Biochemist: The target is a putative gamma-glutamylcyclotransferase from a Rhodospirillales bacterium, possibly just one domain of it.

Target sequence: MGVTFFFYGTLTDPDVLASVVGRSVPAADRRRACLDGYRRVARDGASYPILVPDPAARVDGVLVSGLDARDRIRLQRFEGPDYWVDRLSVQGPGGRAVTACVFMPQPWVRGSAEPWDLATWRRRHKRRYIARLRAFGMCDPD

Starting minibinder, 67 residues: MTLKEMREKFSKDQFVLSLQKKFIENPDFTKEDLKEAIKILEKIKEENPDFNNPDHDRQAKTLKKEL

Predicted structure:
């Protein structure tokens, strides 16, 4: 039985996602979605974002389905101890509500005042980020 | 969070994961940060010879290559 995650940061990029889960995730399993009640901001000292509660805001992201237990373990190891998993109602395709897992920052994680933007991240950071991600052996030796 | 703060806050296994993420995500990770991170990883292994974490050994090798 698979799980569905809502991603709002670097894992929305198919190359980052593939590097973490160890396979290319089909486009049919990656659908646009939106999470109300949060805004996306840059994290202090990082090139990826966090969510901050904001009743007037919303965050565009991606619902990824068909993730198995091993995928969840890999995602949690990638996100590390600064994040925990919550289950939230996300507005999916056609405006339908979908309950999805979402990585939420732990209380000690600080956001900046600066909004975070995927297109800017892709231009400024993606090449280095992917190279470093792969260098740390996201390849599973099995 | 600084490398010292991470070492104080996290368990050995959590530190390894947090360091990996910090290196990947921080565009301003300096050579001094690399040297400090390597020293911490080496000290963890020195103080805990039975510490069995494949990510620790891989990270130590990877960070040394970046110097």
């Amino acid at each position: 039985m698979g799980v569905t995650f809502f991603f709002y940061g670097t894992l929305t990029d198919p190359d980052v996602l593939a590097s973490v889960v160890g396979r290319s995730v089909p486009a049919a399993d990656r659908r646009r979605a939106c999470l109300d009640g949060y805004r996306r901001v840059a994290r202090d000292g990082a090139s990826y974002p966090i969510l901050v509660p904001d009743p007037a805001a919303r965050v565009d992201g991606v619902l990824v389905s068909g993730l198995d237990a091993r995928d969840r373990i890999r995602l949690q190891r990638f996100e590390g101890p600064d994040y925990w998993v919550d289950r939230l109602s996300v507005q999916g395709p056609g405006g339908r509500a979908v309950t999805a897992c979402v990585f939420m920052p732990q209380p000690w994680v600080r956001g900046s005042a600066e909004p975070w933007d995927l297109a800017t991240w892709r231009r400024r950071h993606k090449r280095r980020y992917i190279a470093r991600l792969r260098a740390f052996g996201m390849c599973d030796p099995d | 969070m600084t490398l010292k703060e991470m070492r104080e806050k996290f368990s050995k296994d959590q530190f390894v994961l947090s360091l990996q993420k910090k290196f990947i995500e921080n565009p301003d990770f300096t050579k001094e940060d690399l040297k400090e991170a390597i020293k911490i990883l080496e000290k963890i292994k020195e103080e805990n010879p039975d510490f069995n974490n494949p990510d620790h050994d891989r990270q130590a090798k990877t960070l040394k290559k970046e110097l």

What is the site like?

Structural biologist: It spans helices and loops, mixing the target's aromatic Y48, F78, Y129 and F136 with charged R77, E79 and R132. The binder meets it mainly through helices 2 and 4. All structures and binding effects here are computed and would need testing in the laboratory.

Biochemist: Each mutant is compared with the best binder so far, the template. Classify Q14I: affinity-enhancing, affinity-reducing or neutral?

Structural biologist: Strongly affinity-reducing, by prediction. Either side chain rests against target P81 from helix 2, but binder K21 loses its hydrogen bond to target Y48 and its contact with F78. These shifts don't clearly explain so large a drop.

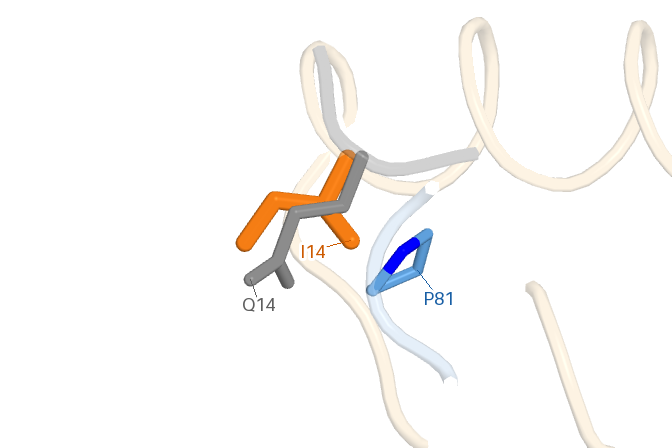
Q14I beside target P81, with the old side chain gray, the new one orange and target residues blue. Throughout, dashed lines are the polar contacts of just the one model drawn; only those that persist from model to model count as bonds in the text.

Biochemist: Your verdict on Q14E with E25K: help, hindrance or neither?

Structural biologist: A predicted hindrance. E14 still touches target P81. At the end of helix 2, K25 gives up glutamate's hydrogen bond to target Y48 and forms a salt bridge with E79, while binder K21 loses its own. The lysines may compete for one partner.

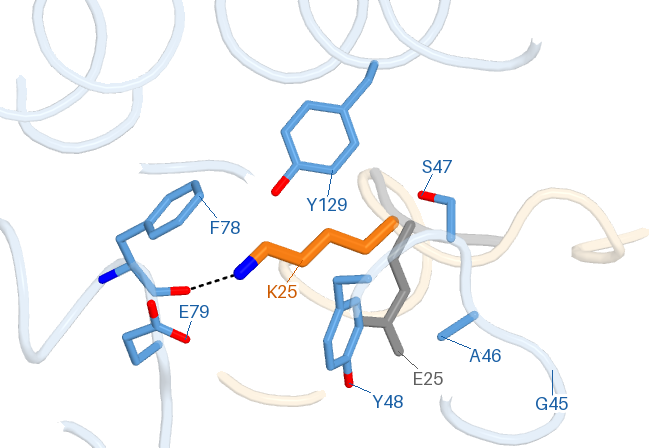
E25K with target S47, Y48, F78 and E79.

Biochemist: If Q20L and T62D were made, would binding suffer?

Structural biologist: Yes, predicted binding suffers badly, and no reliable bound arrangement emerges. Both original residues touch target F136, and T62, in helix 4, hydrogen-bonds to the A135 backbone. A charge may be unwelcome there, but either mutation could be responsible.

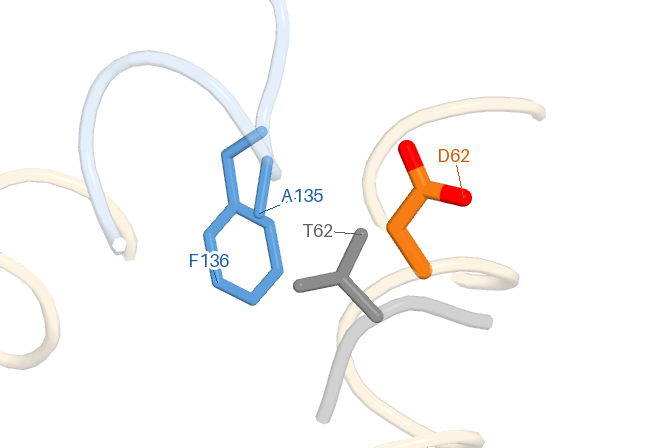
T62D with target A135 and F136.

Biochemist: How would you classify I24V with L63I?

Structural biologist: Affinity-reducing in the models. V24 still meets target Y129, R132 and L133, and I63 still meets F136. With the partners unchanged, the smaller valine or the differently branched isoleucine may simply fit less snugly.

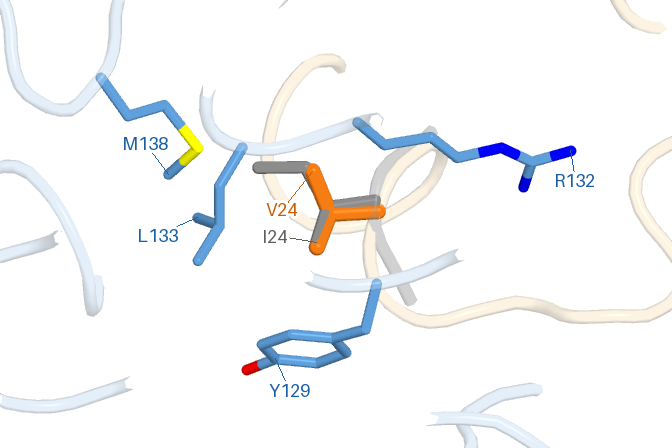
I24V among target Y129, R132 and L133.

Biochemist: Does F23I help or hinder?

Structural biologist: A hindrance, computationally. This helix 2 residue keeps its backbone hydrogen bond to target R132 and its contact with F136, but no longer lies against R132. A flat ring probably covers arginine better than a branched chain does.

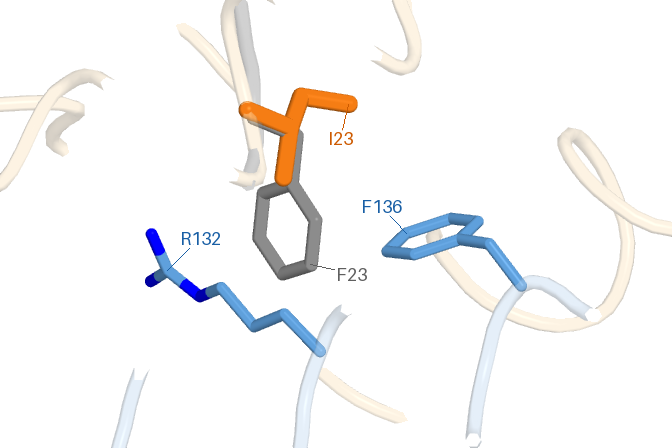
F23I with target R132 and F136.

Biochemist: Would binding suffer with P27V?

Structural biologist: No, it is expected to hold steady. In the loop after helix 2, valine keeps proline's contact with target H125 and adds S47, suggesting some tolerance here. The starting design remains the template.

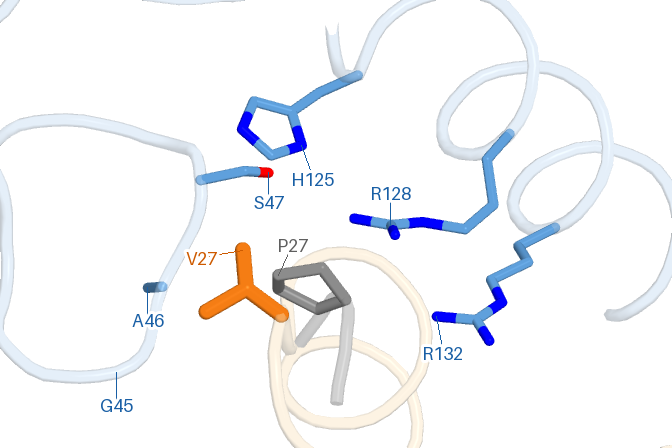
P27V near target S47 and H125.

Biochemist: Which class does Q59V fall into?

Structural biologist: Affinity-enhancing, as modelled, and it becomes the template. Both residues touch target F136 from helix 4, but a compact hydrophobic group plausibly suits that ring better than a polar amide. The hydrogen bond from binder K21 to target Y48 disappears here too, so it seems dispensable.

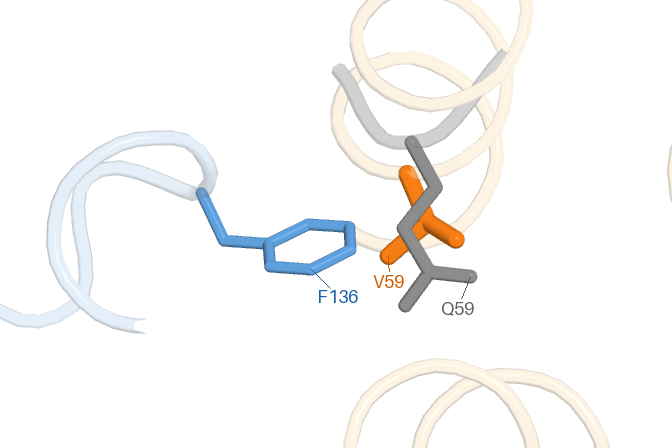
Q59V against target F136.

Biochemist: What is your verdict on Q20N with I24T?

Structural biologist: A large predicted hindrance. N20 adds target M138 to its F136 contact, while T24 keeps Y129, R132 and L133 but loses F136. Threonine puts a hydroxyl in largely hydrophobic surroundings, a likely cost, though asparagine may contribute.

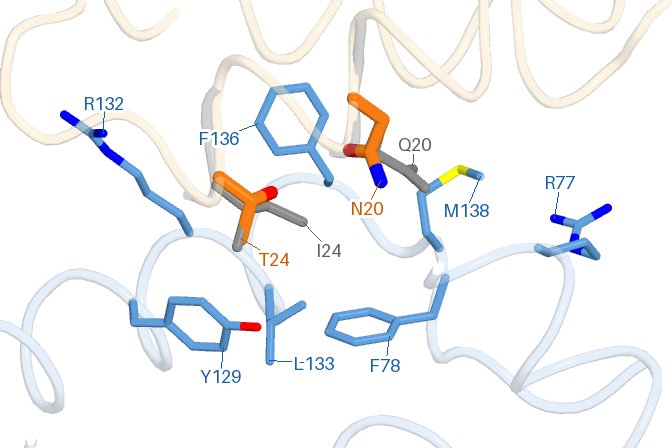
I24T and Q20N with target Y129, L133, F136 and M138.

Biochemist: Would F23L with E25S weaken binding?

Structural biologist: Yes, the prediction is weaker binding. Like isoleucine, L23 stops lying against target R132. S25 still touches target Y48 and Y129 but loses glutamate's hydrogen bonds to them. This pair can't separate the two effects.

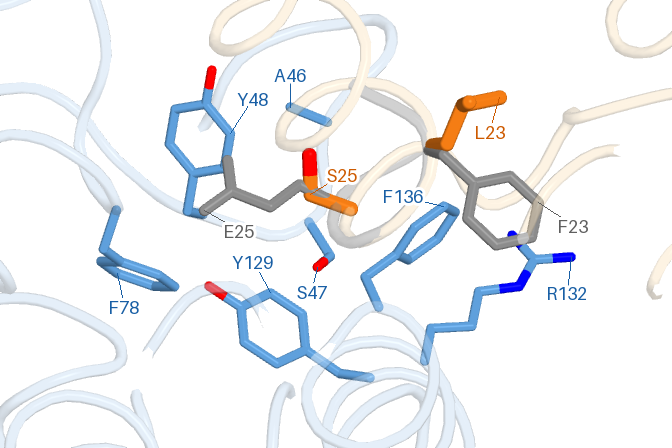
E25S and F23L with target Y48, Y129, R132 and F136.

Biochemist: Now classify Q20R with E25S.

Structural biologist: Affinity-enhancing by prediction, so both join the template. R20 keeps target F136, adds M138 and hydrogen-bonds to the R77 backbone. Arginine's long stem can lie along hydrophobic groups while its tip reaches a carbonyl. S25 retains the backbone bonds to target S47. Serine is evidently acceptable, which points toward F23L in the previous mutant.

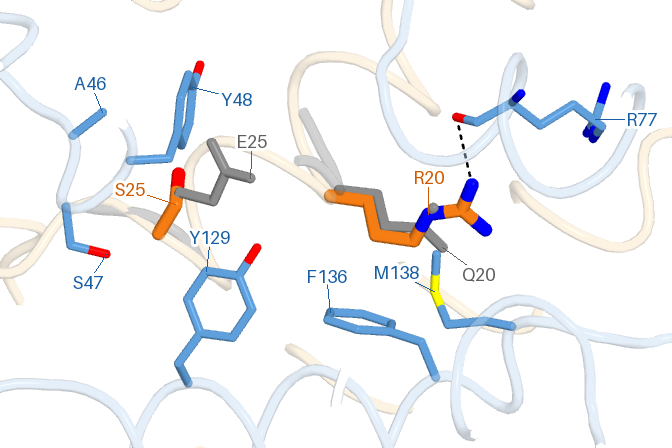
E25S and Q20R with target S47, R77, F136 and M138.

Biochemist: R58E with L63I: help, hindrance or neither?

Structural biologist: Neither, really, in the models, so the template stays. In helix 4, E58 trades arginine's salt bridge with target D140 for a hydrogen bond to the G137 backbone, and I63 loses an already marginal F136 contact. Binder T62 lets go of target A135, while binder E66 pairs with target R132. Gains and losses may cancel.

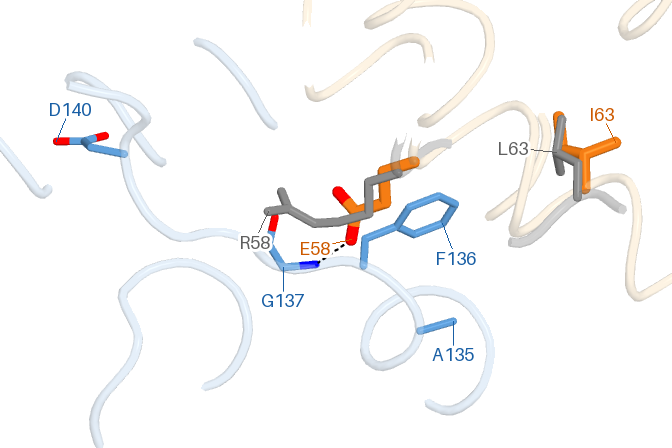
R58E and L63I near target F136, G137 and D140.

Biochemist: If L17M, R20A and F23Q were made, would binding suffer?

Structural biologist: Yes, severely, by prediction. M17 keeps target R77 and adds M138, but A20 loses both M138 and the bond to R77's backbone, and Q23 no longer covers R132. Trimming those central side chains probably outweighs anything methionine adds.

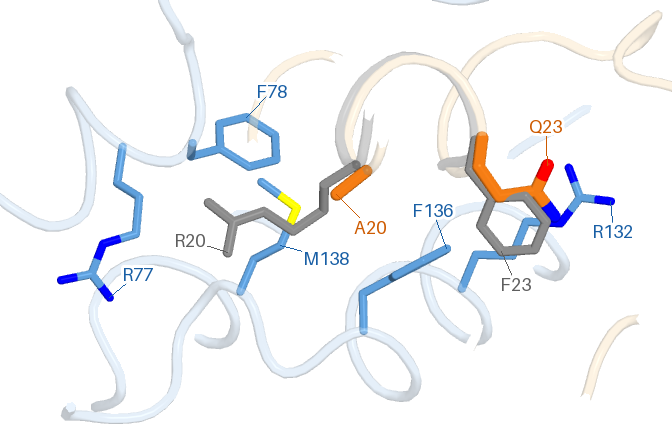
R20A and F23Q with target R77, R132, F136 and M138.

Biochemist: How do you classify S25P?

Structural biologist: Strongly affinity-reducing, as computed. Proline keeps the backbone bonds to target S47 and adds contact with A46, yet binder N26 and P27 lose target G45 and H125, respectively. Its rigid ring may distort the end of helix 2 and displace the following loop.

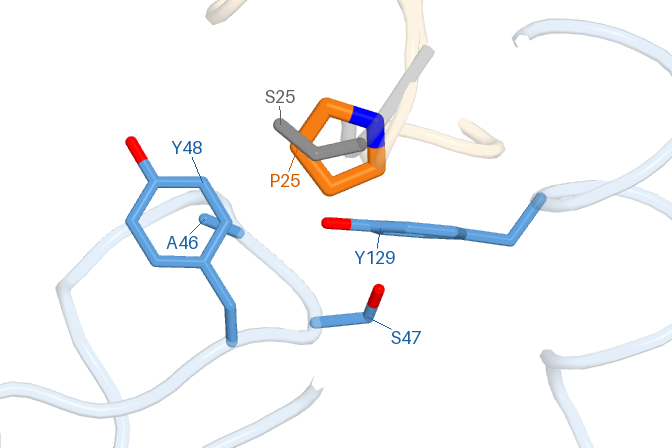
S25P with target A46, S47, Y48 and Y129.

Biochemist: And your verdict on R20W with S25N?

Structural biologist: A major hindrance in the prediction. W20 gains target F78 and L133 but loses the R77 backbone bond, while N25 adds a hydrogen bond to S47. Meanwhile binder K21, F23 and I24 lose target F78, F136 and L133, respectively. The bulky indole seems to crowd out its neighbours.

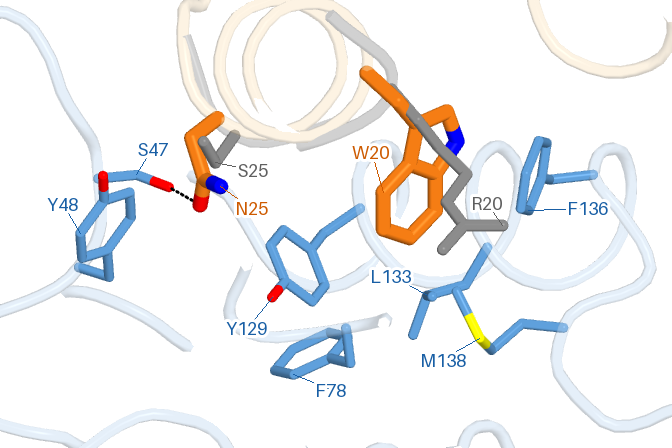
S25N and R20W with target S47, F78, L133 and F136.

Biochemist: Would binding suffer with S18A, K22F and E66M?

Structural biologist: No, predicted binding actually improves, and this becomes the template. A18 touches target P81 as serine did, and position 22 has no consistent target contact either way. M66, unlike glutamate, reaches target F136 from helix 4. Binder F23 slips off target R132 as binder F29 moves against it. Better coverage of F136 and alanine's preference for helices could both help, but no mutation is isolated.

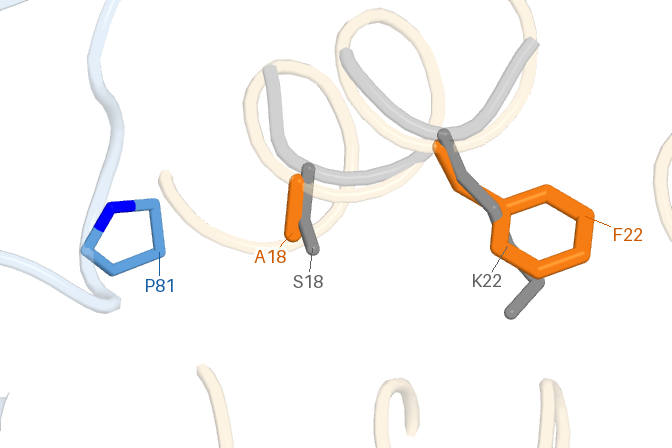
S18A and K22F, shown with target P81.

Biochemist: Classify the combination F29W, R58Q and V59W.

Structural biologist: Affinity-reducing, by prediction. In the loop, W29 keeps the contact with target R132. Q58 exchanges target F136 and the D140 salt bridge for M138, and W59 adds C139 to F136. Binder R20 switches backbone partners, and T62 loses target A135. Tryptophan at 59 may be too large for this arrangement.

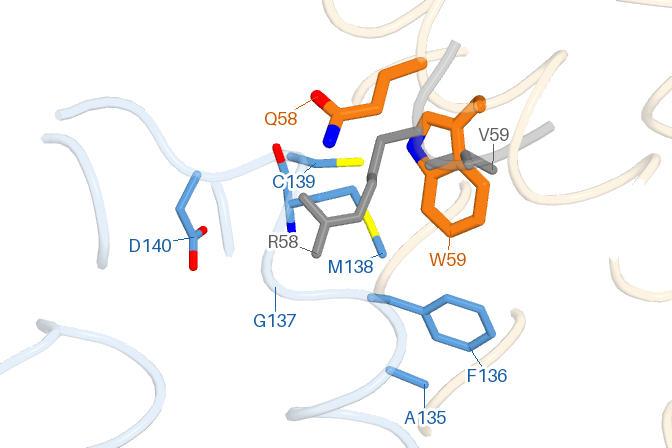
R58Q and V59W with target F136, M138, C139 and D140.

Biochemist: Which design is best overall?

Structural biologist: The template carrying S18A, Q20R, K22F, E25S, Q59V and E66M. Its interface is confidently modelled, and its predicted binding is far better than the start's.

Final sequence: MTLKEMREKFSKDQFVLALRKFFISNPDFTKEDLKEAIKILEKIKEENPDFNNPDHDRVAKTLKKML

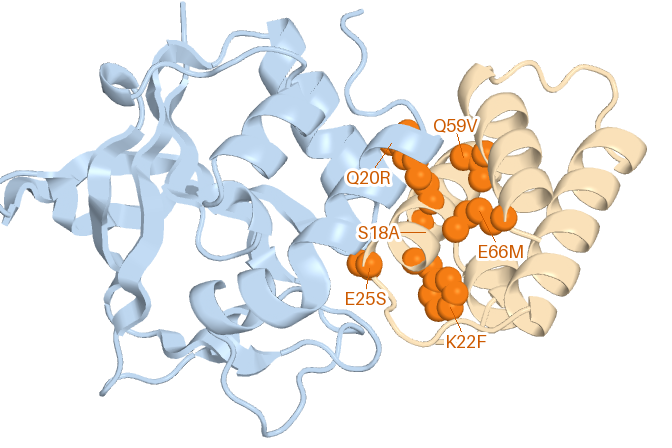
The final complex, target pale blue and binder pale orange, with side chains that differ from the start as orange spheres.

Biochemist: So what does this target want from a binder?

Structural biologist: The predictions favor surrounding target F136 with well-fitted hydrophobic surface, from binder F23, I24, V59, T62, L63 and M66. They favor arginine at binder position 20, reaching the target's R77 backbone, isoleucine at 24 against target Y129 and L133, and serine at 25 with its backbone paired to target S47. Binder Q14 is worth keeping beside target P81. Salt bridges from binder K21, D55 and R58 to target E79, R77 and D140 complete the interface, though the one from R58 looks replaceable.

They disfavor isoleucine at binder position 14, proline at 25 and losing the ring at 23. On weaker evidence from combined mutations, avoid smaller or polar residues at 24, lysine at 25, aspartate at 62, short side chains at 20, and tryptophan at 20 or 59.